Scientist: The target is a RelE/ParE family toxin from Nocardia: MRDTTAAKLVQFVGRPLDELRDFPAEAKDEAGHHIYLAQLGDTPPGSKAMPDIGRGVREIRIAENDGWFRVLYIAELKGRVWVLHCFQKKSNQIPKTAKDMGIKRYKLAVDEAKEL

The starting nanobody is: QVKLEESGGGSVQTGGSLRLTCAASGRISGVDAIGWFRQAPGKEREFVSGILTRGPLAGYADSVKGRFTISRDNAKNTVDLQMNSLKPEDTAIYYCAAARLPVVSNNAELYDYWGQGTQVTVSS

The predicted pose of the binder on its target:
């Protein structure tokens, strides 16, 4: 662990805070840990770049129980981490609805960031 | 229930220092983050600093970065905010807040429990 204590703040765009709260406890704790790494400027292990959603967007990937949990976020925008969407999937492919939500909230985050 | 009690507020001259303490009691095992917010008269409540109850992650509002330091003592269940180089703009009621998610965020709705607040007054 680095000895730096300063970290990027995290903002939730739209409803992903409620979505994260709905994760099972183990997945929620693991998601928090990955978001913690992103707040330090690190790349969470096993995360995937998602350029189709937006510049700097990544997908935190969590396997828990018999499901796959995902957190879409912007790694850096105006000195912050922006959480866009938290969801569960049952297959290898990202659902079209989750990708569309990510794109929609990416645009919202960019607009909100203009006010910083 | 989680109860939060702030202490250490008071009056100080510009350039001075104060140390705020947030003491947590009750069912604290589910508390993953502690934050400090402040509210000046006629303004909205704003984020100051936050810390996870586990690990060294801390975050700061730009207006206090470099001047304020947040720390925790898990044995005492306290979180301290050391405020140095205080300015009149820091005058506000300071609130401690607790969240059940392990993230440091400036979003007040993340925080489920709130203290009563402690007044900090910085004179010119």
């Amino acid at each position: 662990m680095r000895d730096t204590t300063a970290a990027k703040l995290v903002q939730f765009v739209g409803r992903p805070l409620d979505e994260l709260r709905d994760f099972p406890a183990e997945a929620k704790d693991e998601a928090g840990h990955h978001i913690y790494l992103a707040q330090l400027g690190d790349t969470p292990p096993g995360s995937k770049a998602m350029p189709d959603i937006g510049r700097g967007v990544r997908e935190i990937r969590i396997a828990e129980n018999d499901g796959w949990f995902r957190v879409l976020y912007i790694a850096e925008l105006k000195g912050r981490v922006w959480v866009l969407h938290c969801f569960q999937k049952k297959s290898n492919q990202i659902p079209k609805t989750a990708k569309d939500m990510g794109i929609k909230r990416y645009k919202l985050a960019v607009d909100e960031a203009k006010e910083l | 229930q989680v109860k939060l009690e702030e202490s250490g507020g008071g009056s100080v001259q510009t350039g001075g220092s104060l140390r705020l303490t947030c003491a947590a009691s009750g069912r604290i095992s589910g508390v993953d983050a502690i934050g400090w917010f402040r509210q000046a008269p006629g303004k909205e409540r704003e984020f100051v600093s936050g810390i996870l109850t586990r690990g060294p992650l801390a975050g700061y509002a730009d207006s206090v970065k470099g001047r304020f330091t947040i720390s925790r003592d898990n044995a005492k269940n306290t979180v301290d905010l050391q405020m140095n180089s205080l300015k009149p703009e820091d005058t506000a009621i300071y609130y401690c807040a607790a969240a059940r998610l392990p993230v440091v965020s400036n979003n007040a709705e993340l925080y489920d429990y709130w203290g009563q607040g402690t007044q900090v007054t910085v004179s010119s």

Where do they meet?

Colleague: Every structure and outcome here is computed, not measured. Numbering runs sequentially along each chain. The nanobody's CDR3 follows the target strand around V10 and touches helical residues from L17 to Q39. CDR2 meets the target's T5, A7, Y36 and L40.

Scientist: Tell me if V103->I in CDR3 compromises binding.

Colleague: It doesn't; predicted binding strengthens. Isoleucine keeps valine's contacts with target V10 and I35 and adds F12, probably filling this hydrophobic patch better. This becomes the best design so far, and each step builds on whichever design holds that place.

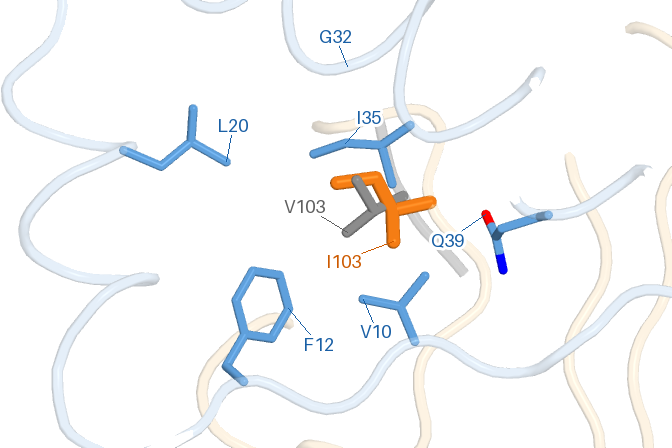
V103->I near target V10, F12 and I35, with the old side chain gray, the new orange and target residues blue. Each close-up shows one of several predicted models, with close polar atoms joined by dashes; the description keeps to bonds found in a majority of the models.

Scientist: Is binding impaired by L57->R in CDR2?

Colleague: Yes, in the prediction. Arginine gains a hydrogen bond to target T5 and keeps Y36 and L40, but loses A7 and Q39. A charge probably suits this largely nonpolar surface poorly, so leucine stays.

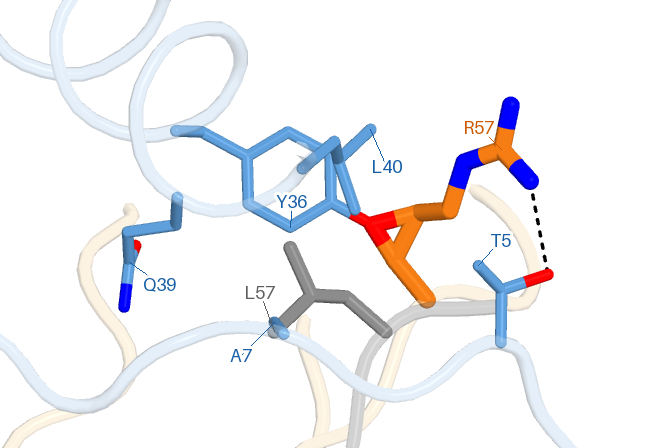
L57->R near target T5, A7, Y36, Q39 and L40.

Scientist: Is binding worse or better with S105->D in CDR3?

Colleague: Far worse, as modelled, so serine remains. It hydrogen-bonds to the backbone of target V10. Aspartate cannot normally donate such a bond, but the mutant has no reliable predicted placement, so that explanation is tentative.

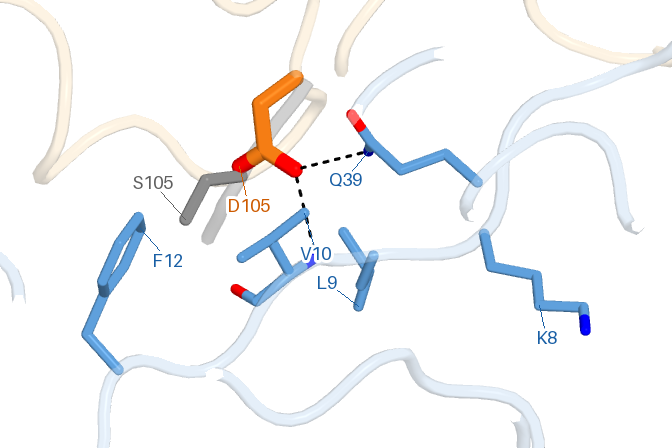
S105->D near target L9, V10 and F12.

Scientist: Does L101->D in CDR3 weaken or strengthen binding?

Colleague: It weakens predicted binding and is dropped. Leucine rests against target K28, whereas aspartate forms salt bridges with R21 and K28. These apparently don't repay the lost nonpolar contact.

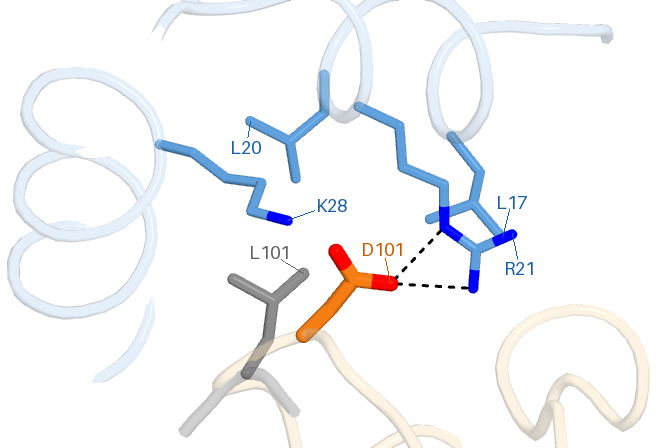
L101->D near target R21 and K28.

Scientist: Tell me if P56->T in CDR2, together with N106->V in CDR3, compromises binding.

Colleague: No, predicted binding is far stronger, and both carry forward. Threonine keeps proline's backbone bond with target T5 and adds another hydrogen bond there. Valine gives up asparagine's hydrogen bond to target Q11, but lies against L9 and Q11 and pairs backbones with V10. Valine suits strands, though neither mutation can be credited alone.

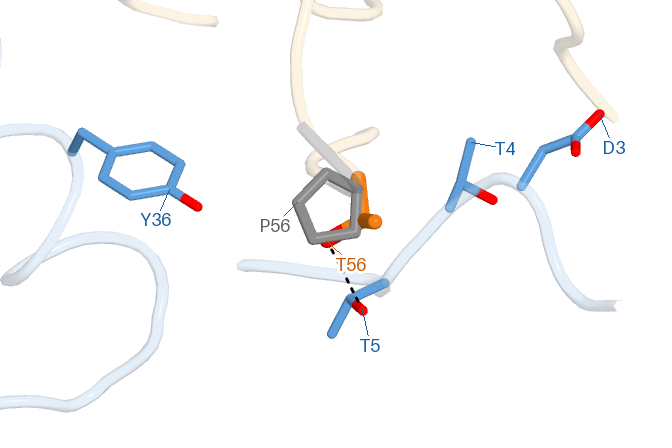
P56->T near target T4 and T5.

Scientist: Is binding impaired by I103->S?

Colleague: Yes, severely, in the model. Isoleucine nestles against target V10, F12 and I35, while serine only grazes the patch. The position seems to need nonpolar bulk, so isoleucine stays.

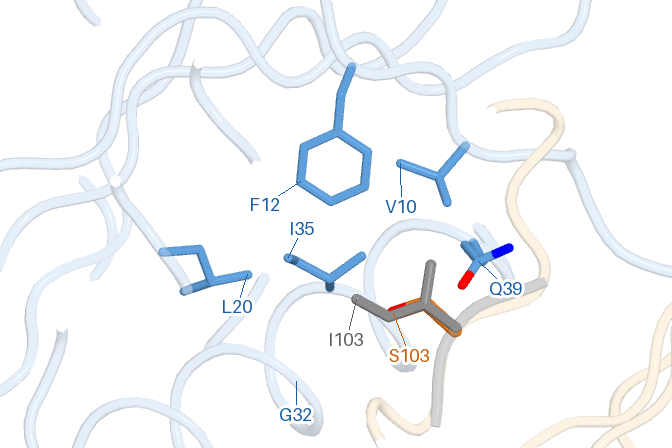
I103->S near target V10, F12 and I35.

Scientist: Is binding worse or better with P102->Y in CDR3?

Colleague: Neither; the prediction is about unchanged. Tyrosine trades proline's contact with target G32 for Y36, and its nanobody neighbours take up G32, perhaps compensating. Proline is kept.

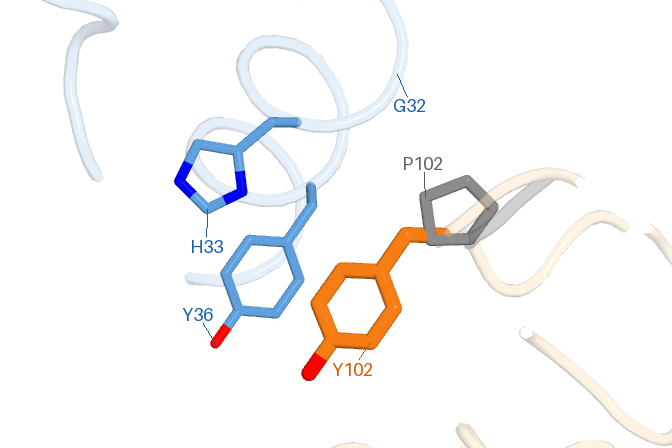
P102->Y near target G32 and Y36.

Scientist: Do V106->Y and Y111->K, both in CDR3, weaken or strengthen binding?

Colleague: They weaken predicted binding, and neither is kept. Tyrosine retains valine's contacts and extends to target R80, while position 111 only brushes target R21 either way. CDR2 loses contacts with target T4, T5 and Y36, possibly the cost, but the mutations' shares can't be separated.

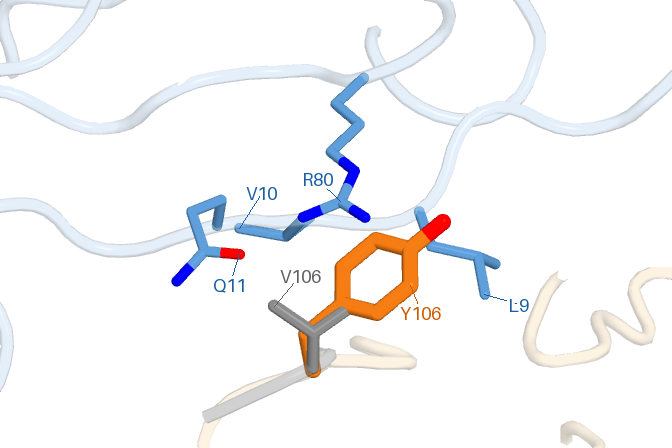
V106->Y near target L9, V10, Q11 and R80.

Scientist: Tell me if V106->I alone compromises binding.

Colleague: Yes, computed binding suffers, so valine stays. Isoleucine holds target L9, Q11 and the V10 backbone bond, and adds R80. The contacts don't explain the decline, though both larger residues reach R80, hinting that compactness matters.

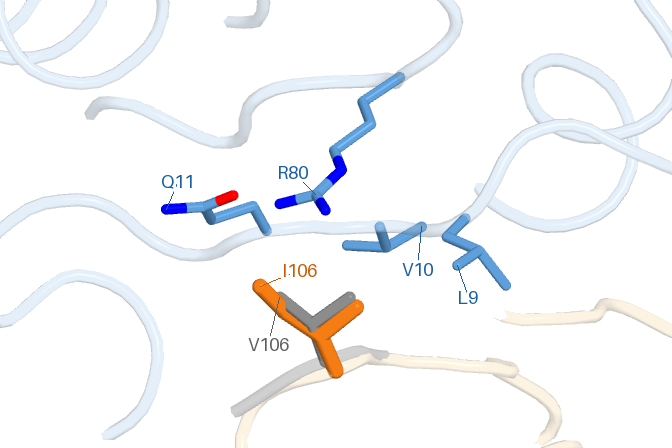
V106->I near target L9, Q11 and R80.

Scientist: Is binding impaired by L101->I?

Colleague: Heavily, by prediction, and leucine remains. The side chain leaves target K28 for L20. Both residues are equally large and nonpolar, so isoleucine's branching nearer the backbone may be what fits poorly.

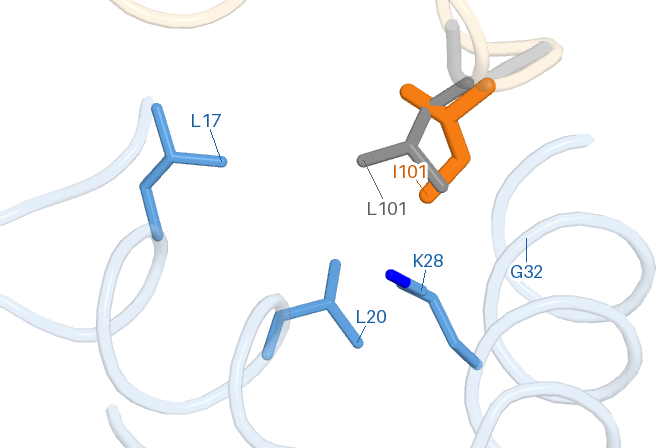
L101->I near target L20 and K28.

Scientist: Is binding worse or better with V104->T and Y111->M in CDR3?

Colleague: Much worse in the model, so both are discarded. Valine's backbone bonds to target V10 and Q39 vanish, threonine only skims Y36, and methionine loses tyrosine's faint touch on R21. The nanobody shifts, and CDR2 loses contacts too. Disrupted strand pairing is plausible, but either mutation could be responsible.

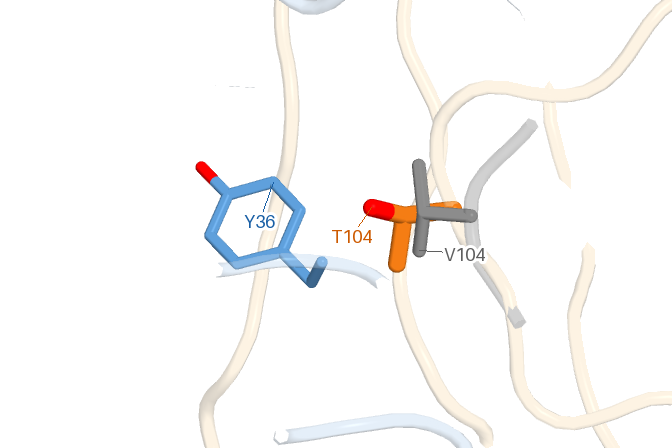
V104->T near target Y36, with the old nanobody laid onto the new pose.

Scientist: Does T56->H weaken or strengthen binding?

Colleague: Neither; predicted binding is about steady, and threonine stays. Histidine touches target D3 in place of T4 and gives up the hydrogen bonds to T5, suggesting that those are dispensable.

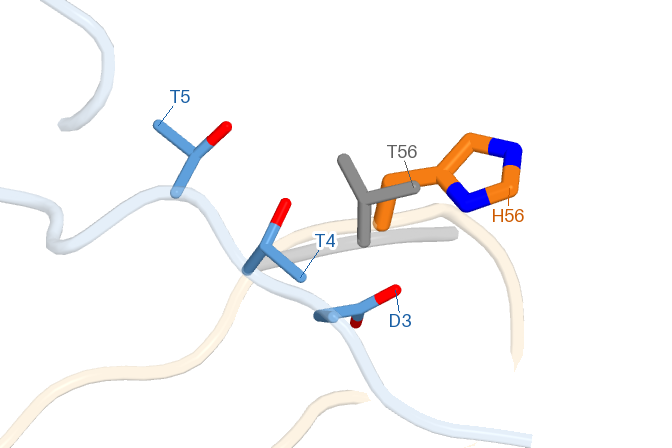
T56->H near target D3, T4 and T5.

Scientist: Tell me if V104->Y with D112->G, both in CDR3, compromises binding.

Colleague: Yes, predicted binding falls sharply, and the pair is dropped. Tyrosine touches target L9 but loses the backbone bonds to V10 and Q39. Glycine removes the salt bridge with target R21. Either loss could matter.

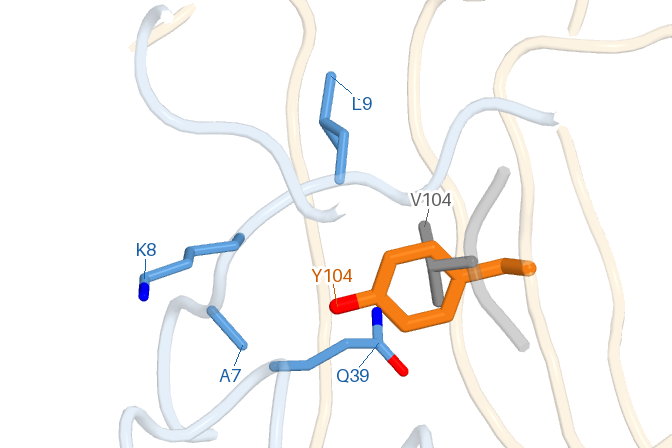
V104->Y near target L9 and Q39.

Scientist: Is binding impaired by L110->F in CDR3?

Colleague: Not at all; modelled binding is enhanced, making this the best design so far. Phenylalanine keeps leucine's contact with target L17 and backbone bond to R21, and also reaches F12, which nanobody I103 no longer touches. The ring probably covers this nonpolar patch better.

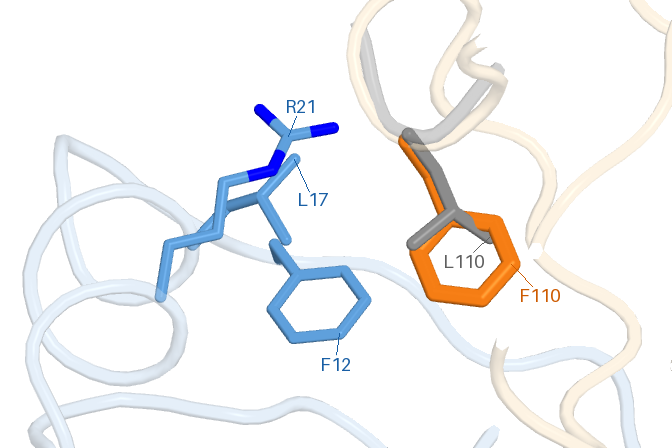
L110->F near target F12, L17 and R21.

Scientist: Is binding worse or better with N107->Y in CDR3?

Colleague: Far worse, as computed, so asparagine remains. Tyrosine still touches target F12 and adds L17, but loses the hydrogen bond to F12's backbone. That bond seems to matter more than extra bulk.

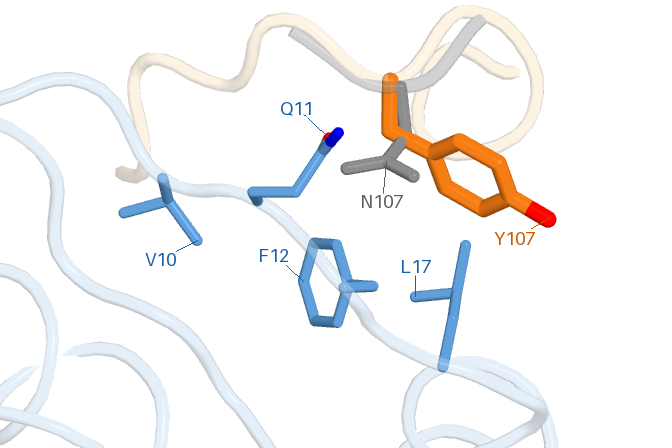
N107->Y near target F12 and L17.

Scientist: Does L101->K weaken or strengthen binding?

Colleague: It weakens predicted binding and isn't kept. Lysine still lies against target K28, bringing like charges together, and backbone bonds elsewhere to target T5, A7 and R21 disappear. With aspartate also worse, this position seems to prefer no charge.

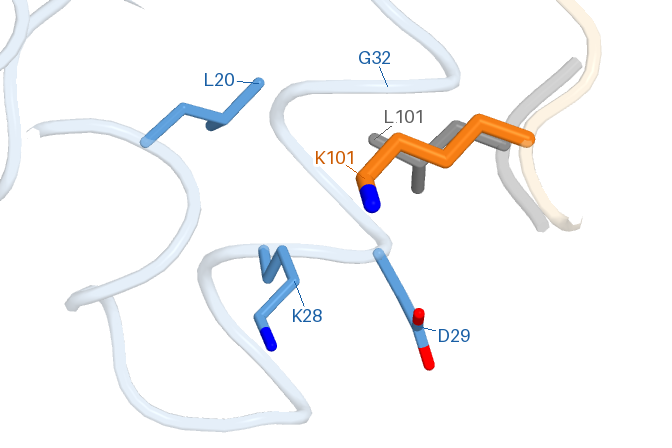
L101->K near target K28.

Scientist: Which design is best overall?

Colleague: The one carrying P56->T, V103->I, N106->V and L110->F. Its predicted binding is far better than the start's, with a confidently modelled interface: QVKLEESGGGSVQTGGSLRLTCAASGRISGVDAIGWFRQAPGKEREFVSGILTRGTLAGYADSVKGRFTISRDNAKNTVDLQMNSLKPEDTAIYYCAAARLPIVSVNAEFYDYWGQGTQVTVSS

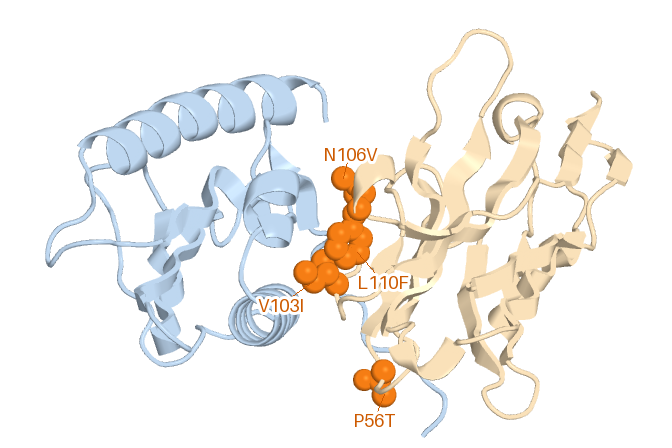
The final complex, with the target pale blue, the nanobody pale orange and side chains that differ from the start as orange spheres.

Scientist: What does this target want from a binder?

Colleague: The predictions favor a CDR3 that hydrogen-bonds along the target's strand and covers the nonpolar surface beside it. Nanobody V104 and a compact V106 pair backbones with target V10, while the small polar S105 and N107 bond to the backbone of V10 and F12. Hydrophobic bulk suits 103, with isoleucine against target V10 and I35, and 110, with phenylalanine against target F12 and L17. Leucine is favored at 101, against target K28, and at 57, against target Y36 and L40. Nanobody D112 keeps its salt bridge with target R21, though its value is never isolated. Positions 56 and 102 look more tolerant.

The predictions argue against arginine at 57, charge or isoleucine at 101, serine at 103, aspartate at 105, and larger side chains at 106 or 107. Replacing V104 also looks risky, though that evidence comes only from paired mutations.